# A helical minibinder against a DUF6924 domain-containing protein

The starting design is a 93-residue helical minibinder that lays its fourth helix across an acidic, loop-rich face of its target, a DUF6924 domain-containing protein from Rhodobacterales.

Target sequence: MDDETIKLIRTDYSDDTSWEALTEVATRENAIGFAGEFDLVEDPELDGMEPADLAERFPDDVILLIADDHAFSDQTWPILCYDTESDREFRVPAKDAWGVESNLGTGNMDFEEMLGMTDEDGVFMVPA

Starting design: SEEELNEIVKEVIKMGLWQRKERLSRILPEEEVEEIIEEIEEIIEEEDDPEIVYRRVKRMLERRPPSRNLRRVARIILRFLQMMKKLVEYVRR

Backbone model:
């Protein structure tokens, strides 16, 4: 039970600087002391891998955070939050990734509740 | 006072655990969830240090018969306790 840390998995390897910037923001301590703590996973063999294939590679994780090509194509770095049990997903900007840990990871909300709070583009943002 | 803060922290953690009971009961049988939360409450009453609470809870959960559902519940509980530890550290600085 020492594996409670949520994985943030890199699946686009075209630009290391973008990955470094995304992870810096995702793990940055905010003004009230919250910072996302993630198991940062880099393996070039994961390049371009779809969420369902990642779920097979990481069978012990119910929730995966995925930094894919879409995440790197937008300046908010919308990380994919994937539920391996329901094959459902939503996006979360890197700056709000701590909210996935603090709400979904800790059981304050379940996946359906998080989905219910996404905007019209399927993006979950931590309220201001 | 420090003693008053410790008691408030213990009550907040207990409330947080009970607020999660319904969601955790969708994963494990309700009676088992209640038993786990009650055991954690006993640990909380004995320990003021959130790090020691975390480690004792982790060991208690590891001694239960393993299952995928127990592992899922345990991860949620341990993440919650780690978050509470961070909040306590923030408040004390």
């Amino acid at each position: 039970m020492d594996d409670e840390t949520i994985k943030l998995i890199r699946t686009d390897y075209s630009d290391d600087t973008s990955w470094e910037a995304l992870t810096e923001v995702a793990t940055r301590e905010n003004a009230i002391g919250f910072a996302g703590e993630f198991d940062l996973v880099e393996d070039p063999e994961l390049d371009g891998m779809e969420p369902a294939d990642l779920a097979e590679r990481f069978p012990d994780d119910v929730i995966l955070l995925i930094a894919d090509d879409h995440a790197f194509s937008d300046q908010t770095w919308p990380i994919l939050c994937y539920d391996t049990e329901s094959d459902r997903e939503f996006r979360v900007p890197a700056k709000d990734a701590w909210g996935v840990e603090s709400n979904l990871g800790t059981g304050n909300m379940d996946f359906e509740e998080m989905l219910g709070m996404t905007d019209e583009d399927g993006v979950f943002m931590v309220p201001a | 006072s420090e003693e008053e803060l410790n008691e408030i922290v213990k009550e907040v953690i207990k409330m947080g655990l009970w607020q999660r009971k319904e969601r955790l009961s969708r994963i494990l049988p309700e009676e088992e969830v209640e038993e786990i939360i009650e055991e954690i409450e006993e640990i909380i009453e004995e320990e003021d240090d959130p790090e020691i609470v975390y480690r004792r809870v982790k060991r208690m959960l590891e001694r239960r018969p393993p299952s995928r559902n127990l592992r899922r519940v345990a991860r949620i509980i341990l993440r919650f306790l780690q978050m509470m530890k961070k909040l306590v550290e923030y408040v004390r600085r």

Along binder helix 4, R71, R75 and R79 face the target's N-terminal segment and the nearby surface around target D60 and G105, while M83, L87 and Y90 cover the target's I32–F34 loop. Helix 1 brings R20, R23 and R26 to the target's T106–E113 stretch, and helix 3 reaches the target's N-terminus with Y54 and K58.

All structures here, and every judgment of how a change affects binding, are computed rather than measured. Each variant is built on the working design, the best so far, and compared with it. Residues belong to the binder unless marked as the target's.

## The flanks of helix 4

When L78R is modeled, the complex is predicted to be destabilized. L78 only grazes target E4, whereas the arginine lies against it and forms salt bridges with target D3 and E4. Meanwhile R75 loses its own bridge to target D3, so the new charge may be competing with a neighbor for the same carboxylate. The leucine stays.

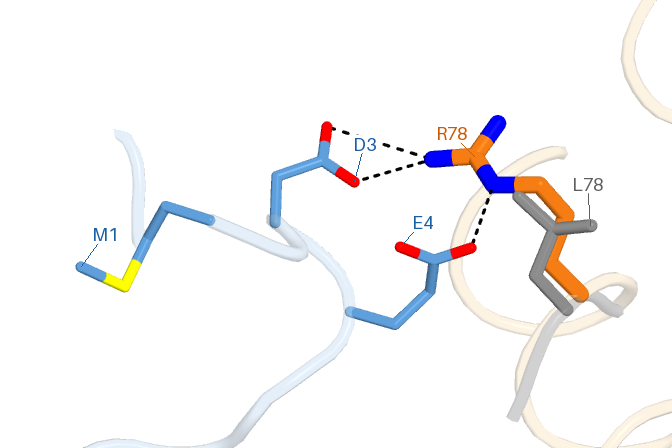
L78R beside target M1, D3 and E4, with the old side chain in gray, the new one in orange and the target's residues in blue. In every panel, a dashed line is a polar contact in that particular model; the text goes by what most predictions agree on, which may be fewer bonds.

A74W and F80H are evaluated together, and the predicted effect on binding is unfavorable. Neither alanine nor tryptophan at 74 keeps a contact with the target, and histidine at 80 skims target T106 just as phenylalanine does. Nearby, I76 comes off target T106, and R75 replaces R71 in packing against target D60. The helix may sit a little differently, but neither change can be singled out, and both are dropped.

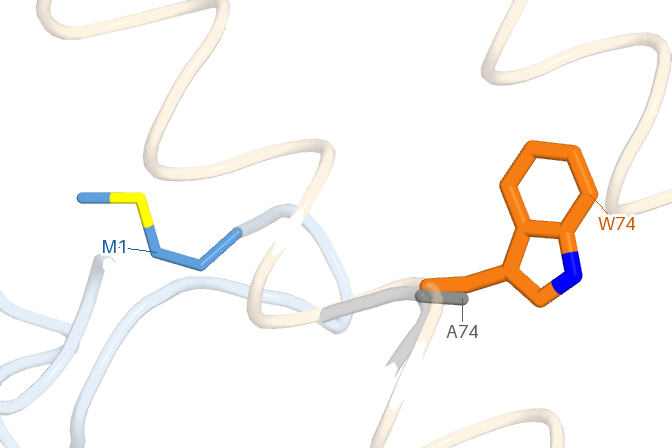
A74W, shown with target M1.

## Around the target's T106 and N-terminus

As a result of R20S with F80S, much of the predicted affinity is lost. R20, on helix 1, hydrogen-bonds to the backbone and side chain of target T106 and rests against target G107 and N108, while F80 is marginal to the interface. The variant cannot be placed reliably on the target, so there are no new contacts to read.

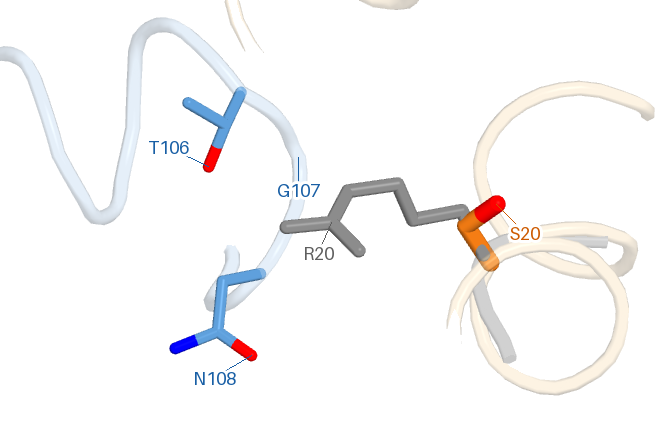
R20S, shown with target T106, G107 and N108.

The outcome of R20H alone is a large loss of predicted binding. Again no dependable binding mode emerges, and this time replacing R20 is enough. Histidine, like serine, is shorter than arginine and largely uncharged, and probably cannot reproduce its hydrogen bonds at the end of the target helix carrying T106. R20 is retained.

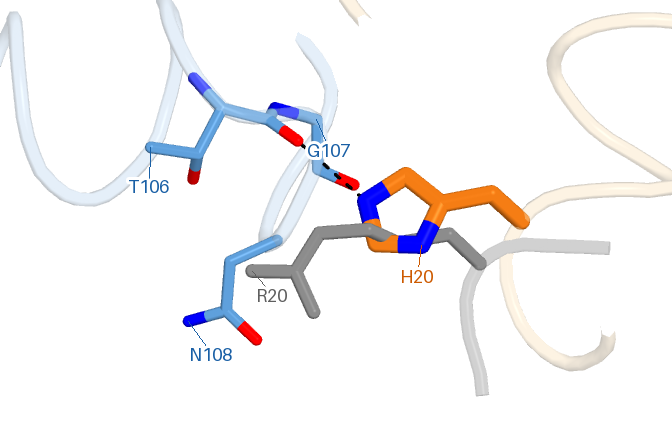
R20H beside target T106, G107 and N108.

Take K58R with I76G next: the pair is predicted to hurt binding badly. In the working design, K58 touches target M1 and hydrogen-bonds to its backbone, and I76 leans on target T106. The variant's position is too uncertain to interpret. Glycine removes a hydrophobic side chain and tends to loosen a helix, making it the likelier culprit, though the changes are not separated. The starting design remains the working design.

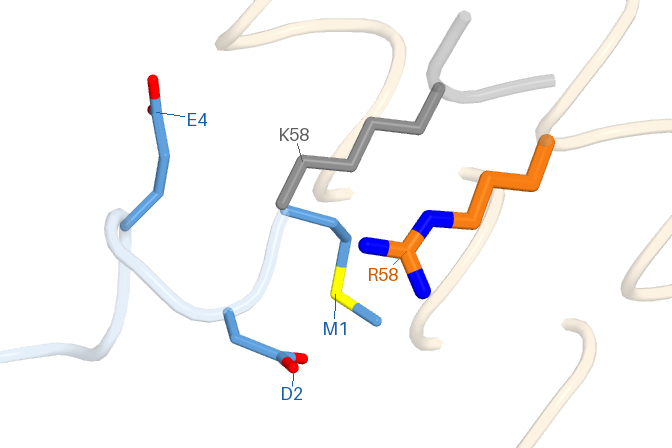
K58R, shown with target M1, D2 and E4.

## The two ends of helix 4

Modeling Y90R gives a complex predicted to be more stable. Near the binder's C-terminus, the tyrosine lies over target I32 and G33. Arginine keeps the contact with target G33 and reaches target E29 for a salt bridge, while M83 slips off target F34. The charge pair may help in this particular setting, though that does not establish a need for positive charge here. Y90R is carried forward.

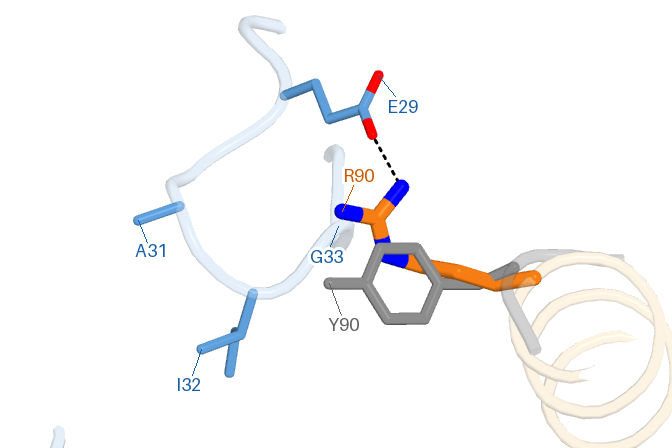
Y90R beside target E29, A31, I32 and G33.

R72I is evaluated toward the other end of the helix, and the computed call on binding is favorable. In the working design, R72 rests against target V62 and E85, without the salt bridge it makes to the latter in the starting model. Isoleucine keeps only the contact with target V62, and R71 loses its bridge to target D3. A compact hydrocarbon plausibly suits the valine better than a flexible, unpaired charge does. R72I joins the working design.

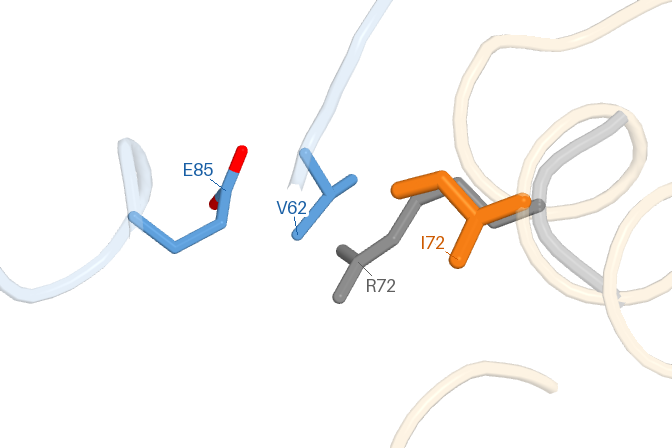
R72I, shown with target V62 and E85.

## The central face of helix 4

With M83L and K86R together, predicted affinity is neither gained nor lost. Leucine keeps methionine's contacts with target S102 and T106 and adds target F34. Arginine preserves lysine's salt bridge to target E37, packs against that residue, bridges to target E101 and hydrogen-bonds to the backbone of target A35. Y54 also settles against target E4. The richer contacts do not explain the flat result, and neither change is kept.

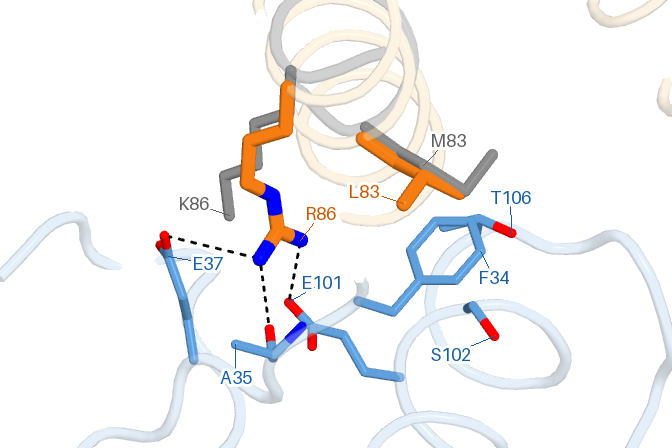
M83L and K86R among target F34, A35, E37, E101, S102 and T106.

The predicted outcome of R75Y is a severe loss of binding. R75 ties separate target loops together, with salt bridges to target D3 and D61, packing against target E4 and D60, and a hydrogen bond to the latter's backbone. With tyrosine, no trustworthy placement is found. A neutral ring presumably cannot replace a guanidinium among so many carboxylates, and R75 stays.

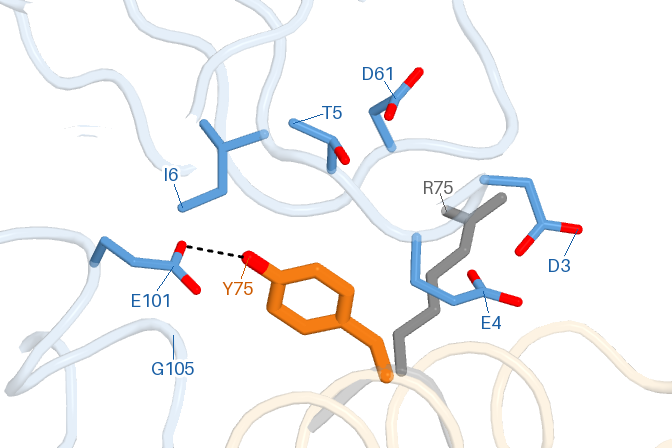
R75Y among target D3, E4, T5, I6, D61, E101 and G105.

Now consider I13Q with Q82K, which is predicted to help binding. Position 13, on helix 1, has no lasting contact with the target before or after. Q82 only brushes target D2 and E4, but lysine forms salt bridges with both and with target E37. Y54 gains packing against target E4, while R75 loses it against target D60. A positive charge in this acidic cluster is the natural explanation, although Q82K is not tested alone. Both changes are carried forward.

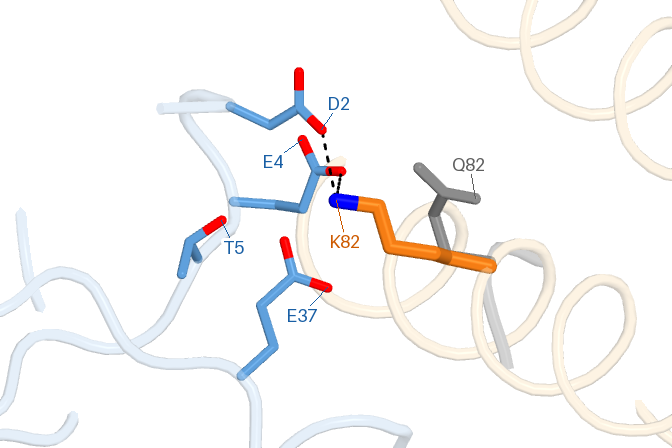
Q82K beside target D2, E4, T5 and E37.

## Helix 4 and the surrounding target loops

When L87F is modeled, the predicted stability of the complex is essentially unaffected. Leucine sits against target F34, whereas the larger phenylalanine hardly reaches it. Having aromatic rings near each other does not guarantee that they stack, and leucine is kept.

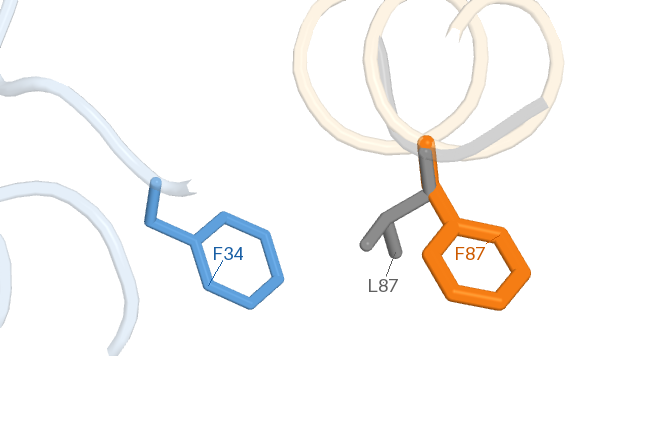
L87F, shown with target F34.

For R68E, the computed verdict on binding is neutral. R68 hydrogen-bonds to the backbone of target P59 and pairs with target E85, while glutamate holds no steady contact. R75 regains its packing against target D60. That even a charge reversal is tolerated suggests that these interactions at the edge contribute little. The change is not adopted.

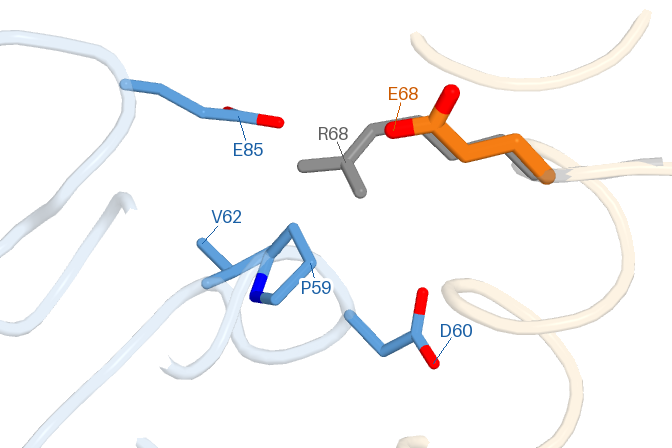
R68E beside target P59, D60, V62 and E85.

As a result of R79Y, predicted affinity falls steeply. R79 hydrogen-bonds to the backbones of target E4 and G105, nestling among those residues and target I6 and T106. Tyrosine keeps that packing, extends it to target T5 and E101, and bonds to the backbone of target I6 instead. Although R75 and K82 gain some packing, R75 trades its salt bridge with target D3 for a backbone hydrogen bond, and I76 leaves target T106. Filling the space seems a poor substitute for arginine's charge and its ability to link two stretches of backbone. R79 stays.

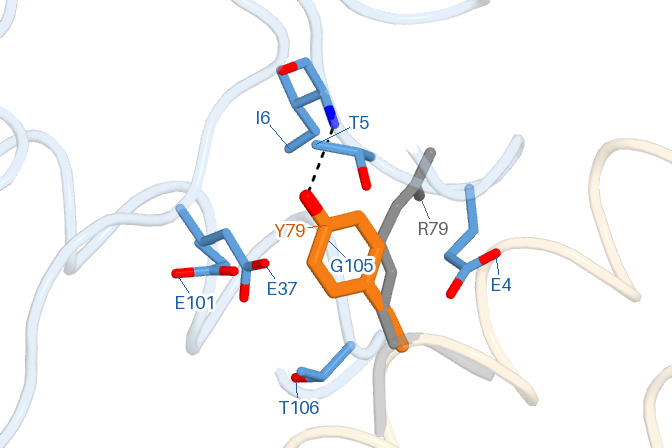
R79Y among target E4, T5, I6, E37, E101, G105 and T106.

The outcome of R90Y, which restores the original residue, is no real change in predicted binding. In the present working design, R90 touches target G33 but no longer bridges to target E29. Tyrosine recovers the contact with target I32, M83 returns to target F34, and R93 takes up target E29. This compensation may be why the earlier advantage of arginine does not reappear, and it suggests that a change's value depends on its background. The working design keeps R90.

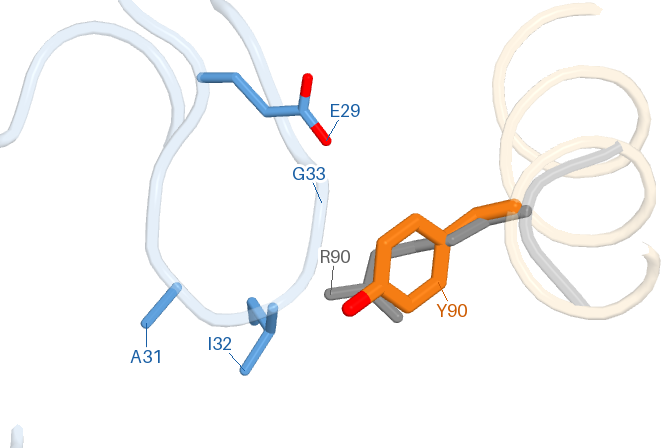
R90Y beside target E29, A31, I32 and G33.

Turning to R68N, it is expected to leave binding about the same. The short, neutral asparagine gives up the interactions with target P59 and E85 and makes no lasting replacements. As with glutamate, the inference is that the interface depends little on this position. R68 remains.

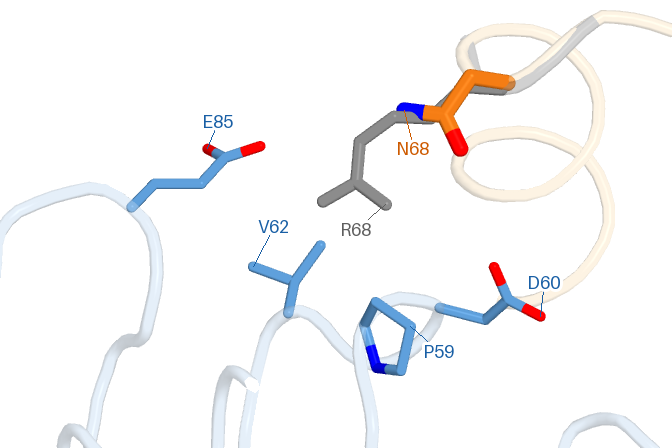
R68N, shown with target P59, D60, V62 and E85.

## The rim of the interface

With Y54W modeled on helix 3, the complex is predicted to be about as stable as before. Tryptophan, like tyrosine, hydrogen-bonds to target E4, but its packing shifts from that residue to target D2. R75 adds a hydrogen bond to the backbone of target D3. Either aromatic donor appears to serve, and tyrosine stays.

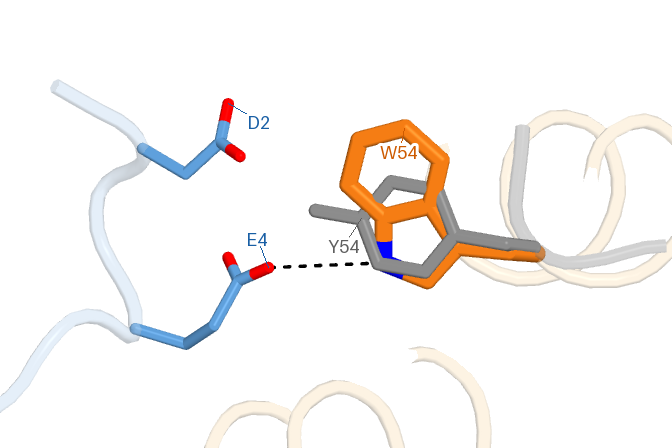
Y54W beside target D2 and E4.

R90E is evaluated for its effect on binding, and the prediction is neutral. Glutamate still rests on target G33, but brings a like charge close to target E29. R93 forms a salt bridge with that same target residue, perhaps offsetting the repulsion, and R75 gains a backbone hydrogen bond to target D3. Position 90 thus accepts positive, aromatic or negative side chains in this background, and is left as arginine.

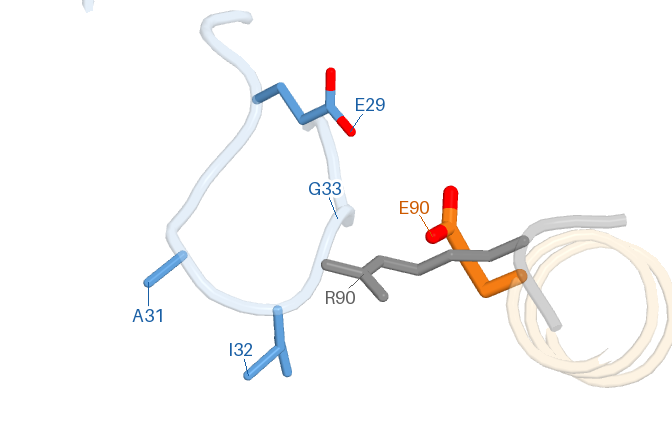
R90E, shown with target E29, A31, I32 and G33.

After L87A, computed affinity is neither gained nor lost. Alanine is too short to maintain leucine's contact with target F34. Taken with the phenylalanine variant, this suggests that the hydrophobic contact at 87 bears little load. The change is not kept.

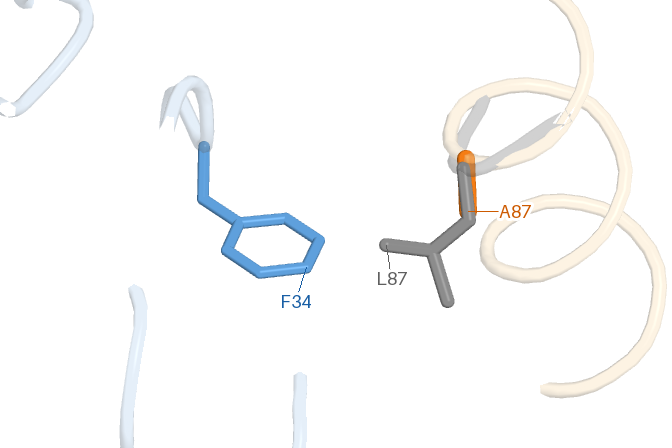
L87A beside target F34.

The predicted outcome of R23L is no appreciable change in binding. R23, on helix 1, hydrogen-bonds to the backbones of target G107 and N108, lies against target M109 and pairs with target E113. Leucine exchanges all this for packing against target G107 and D110. The contacts alone do not explain why this arginine is so much easier to replace than R20, one turn away. The working design is unchanged.

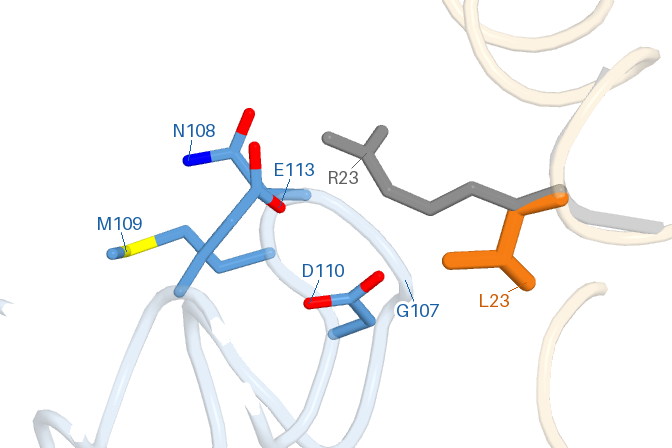
R23L among target G107, N108, M109, D110 and E113.

## The interface as a whole

The best design carries I13Q, R72I, Q82K and Y90R. It is predicted to bind far better than the starting design, and its interface is modeled with confidence.

Final design: SEEELNEIVKEVQKMGLWQRKERLSRILPEEEVEEIIEEIEEIIEEEDDPEIVYRRVKRMLERRPPSRNLRIVARIILRFLKMMKKLVERVRR

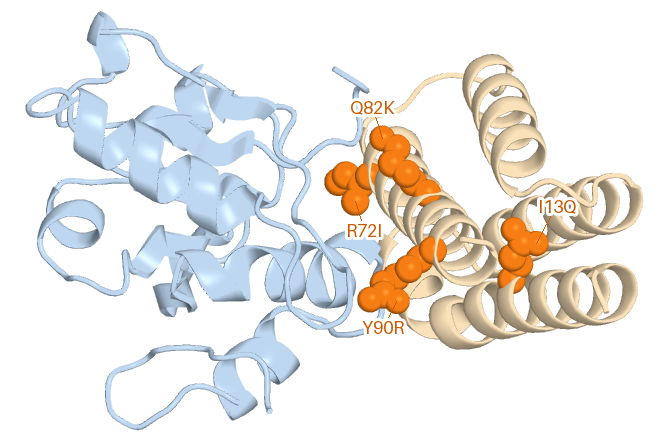
The whole final complex, with the target in pale blue, the binder in pale orange and the side chains that differ from the start as orange spheres.

The predictions favor a binder anchored by arginines that reach the target's backbone: R20 at target T106, R75 between the target's D3 and D60–D61, and R79 between target E4 and G105. Around these, they favor a compact hydrophobic residue at 72 against target V62 and, on the evidence of its pairing with I13Q, a lysine at 82 among target D2, E4 and E37. Positions 23, 54, 68 and 87 tolerate the substitutions tried, as do 83 and 86 when changed together, and 90 is permissive once the other changes are in place.

The predictions argue against shortening the anchoring arginines or replacing them with rings, and against an extra arginine at 78 beside R75. They also disfavor glycine at 76 and the A74W and F80H combination, though both are seen only in double changes. On this acidic surface, where a positive charge sits appears to matter more than how many contacts it adds.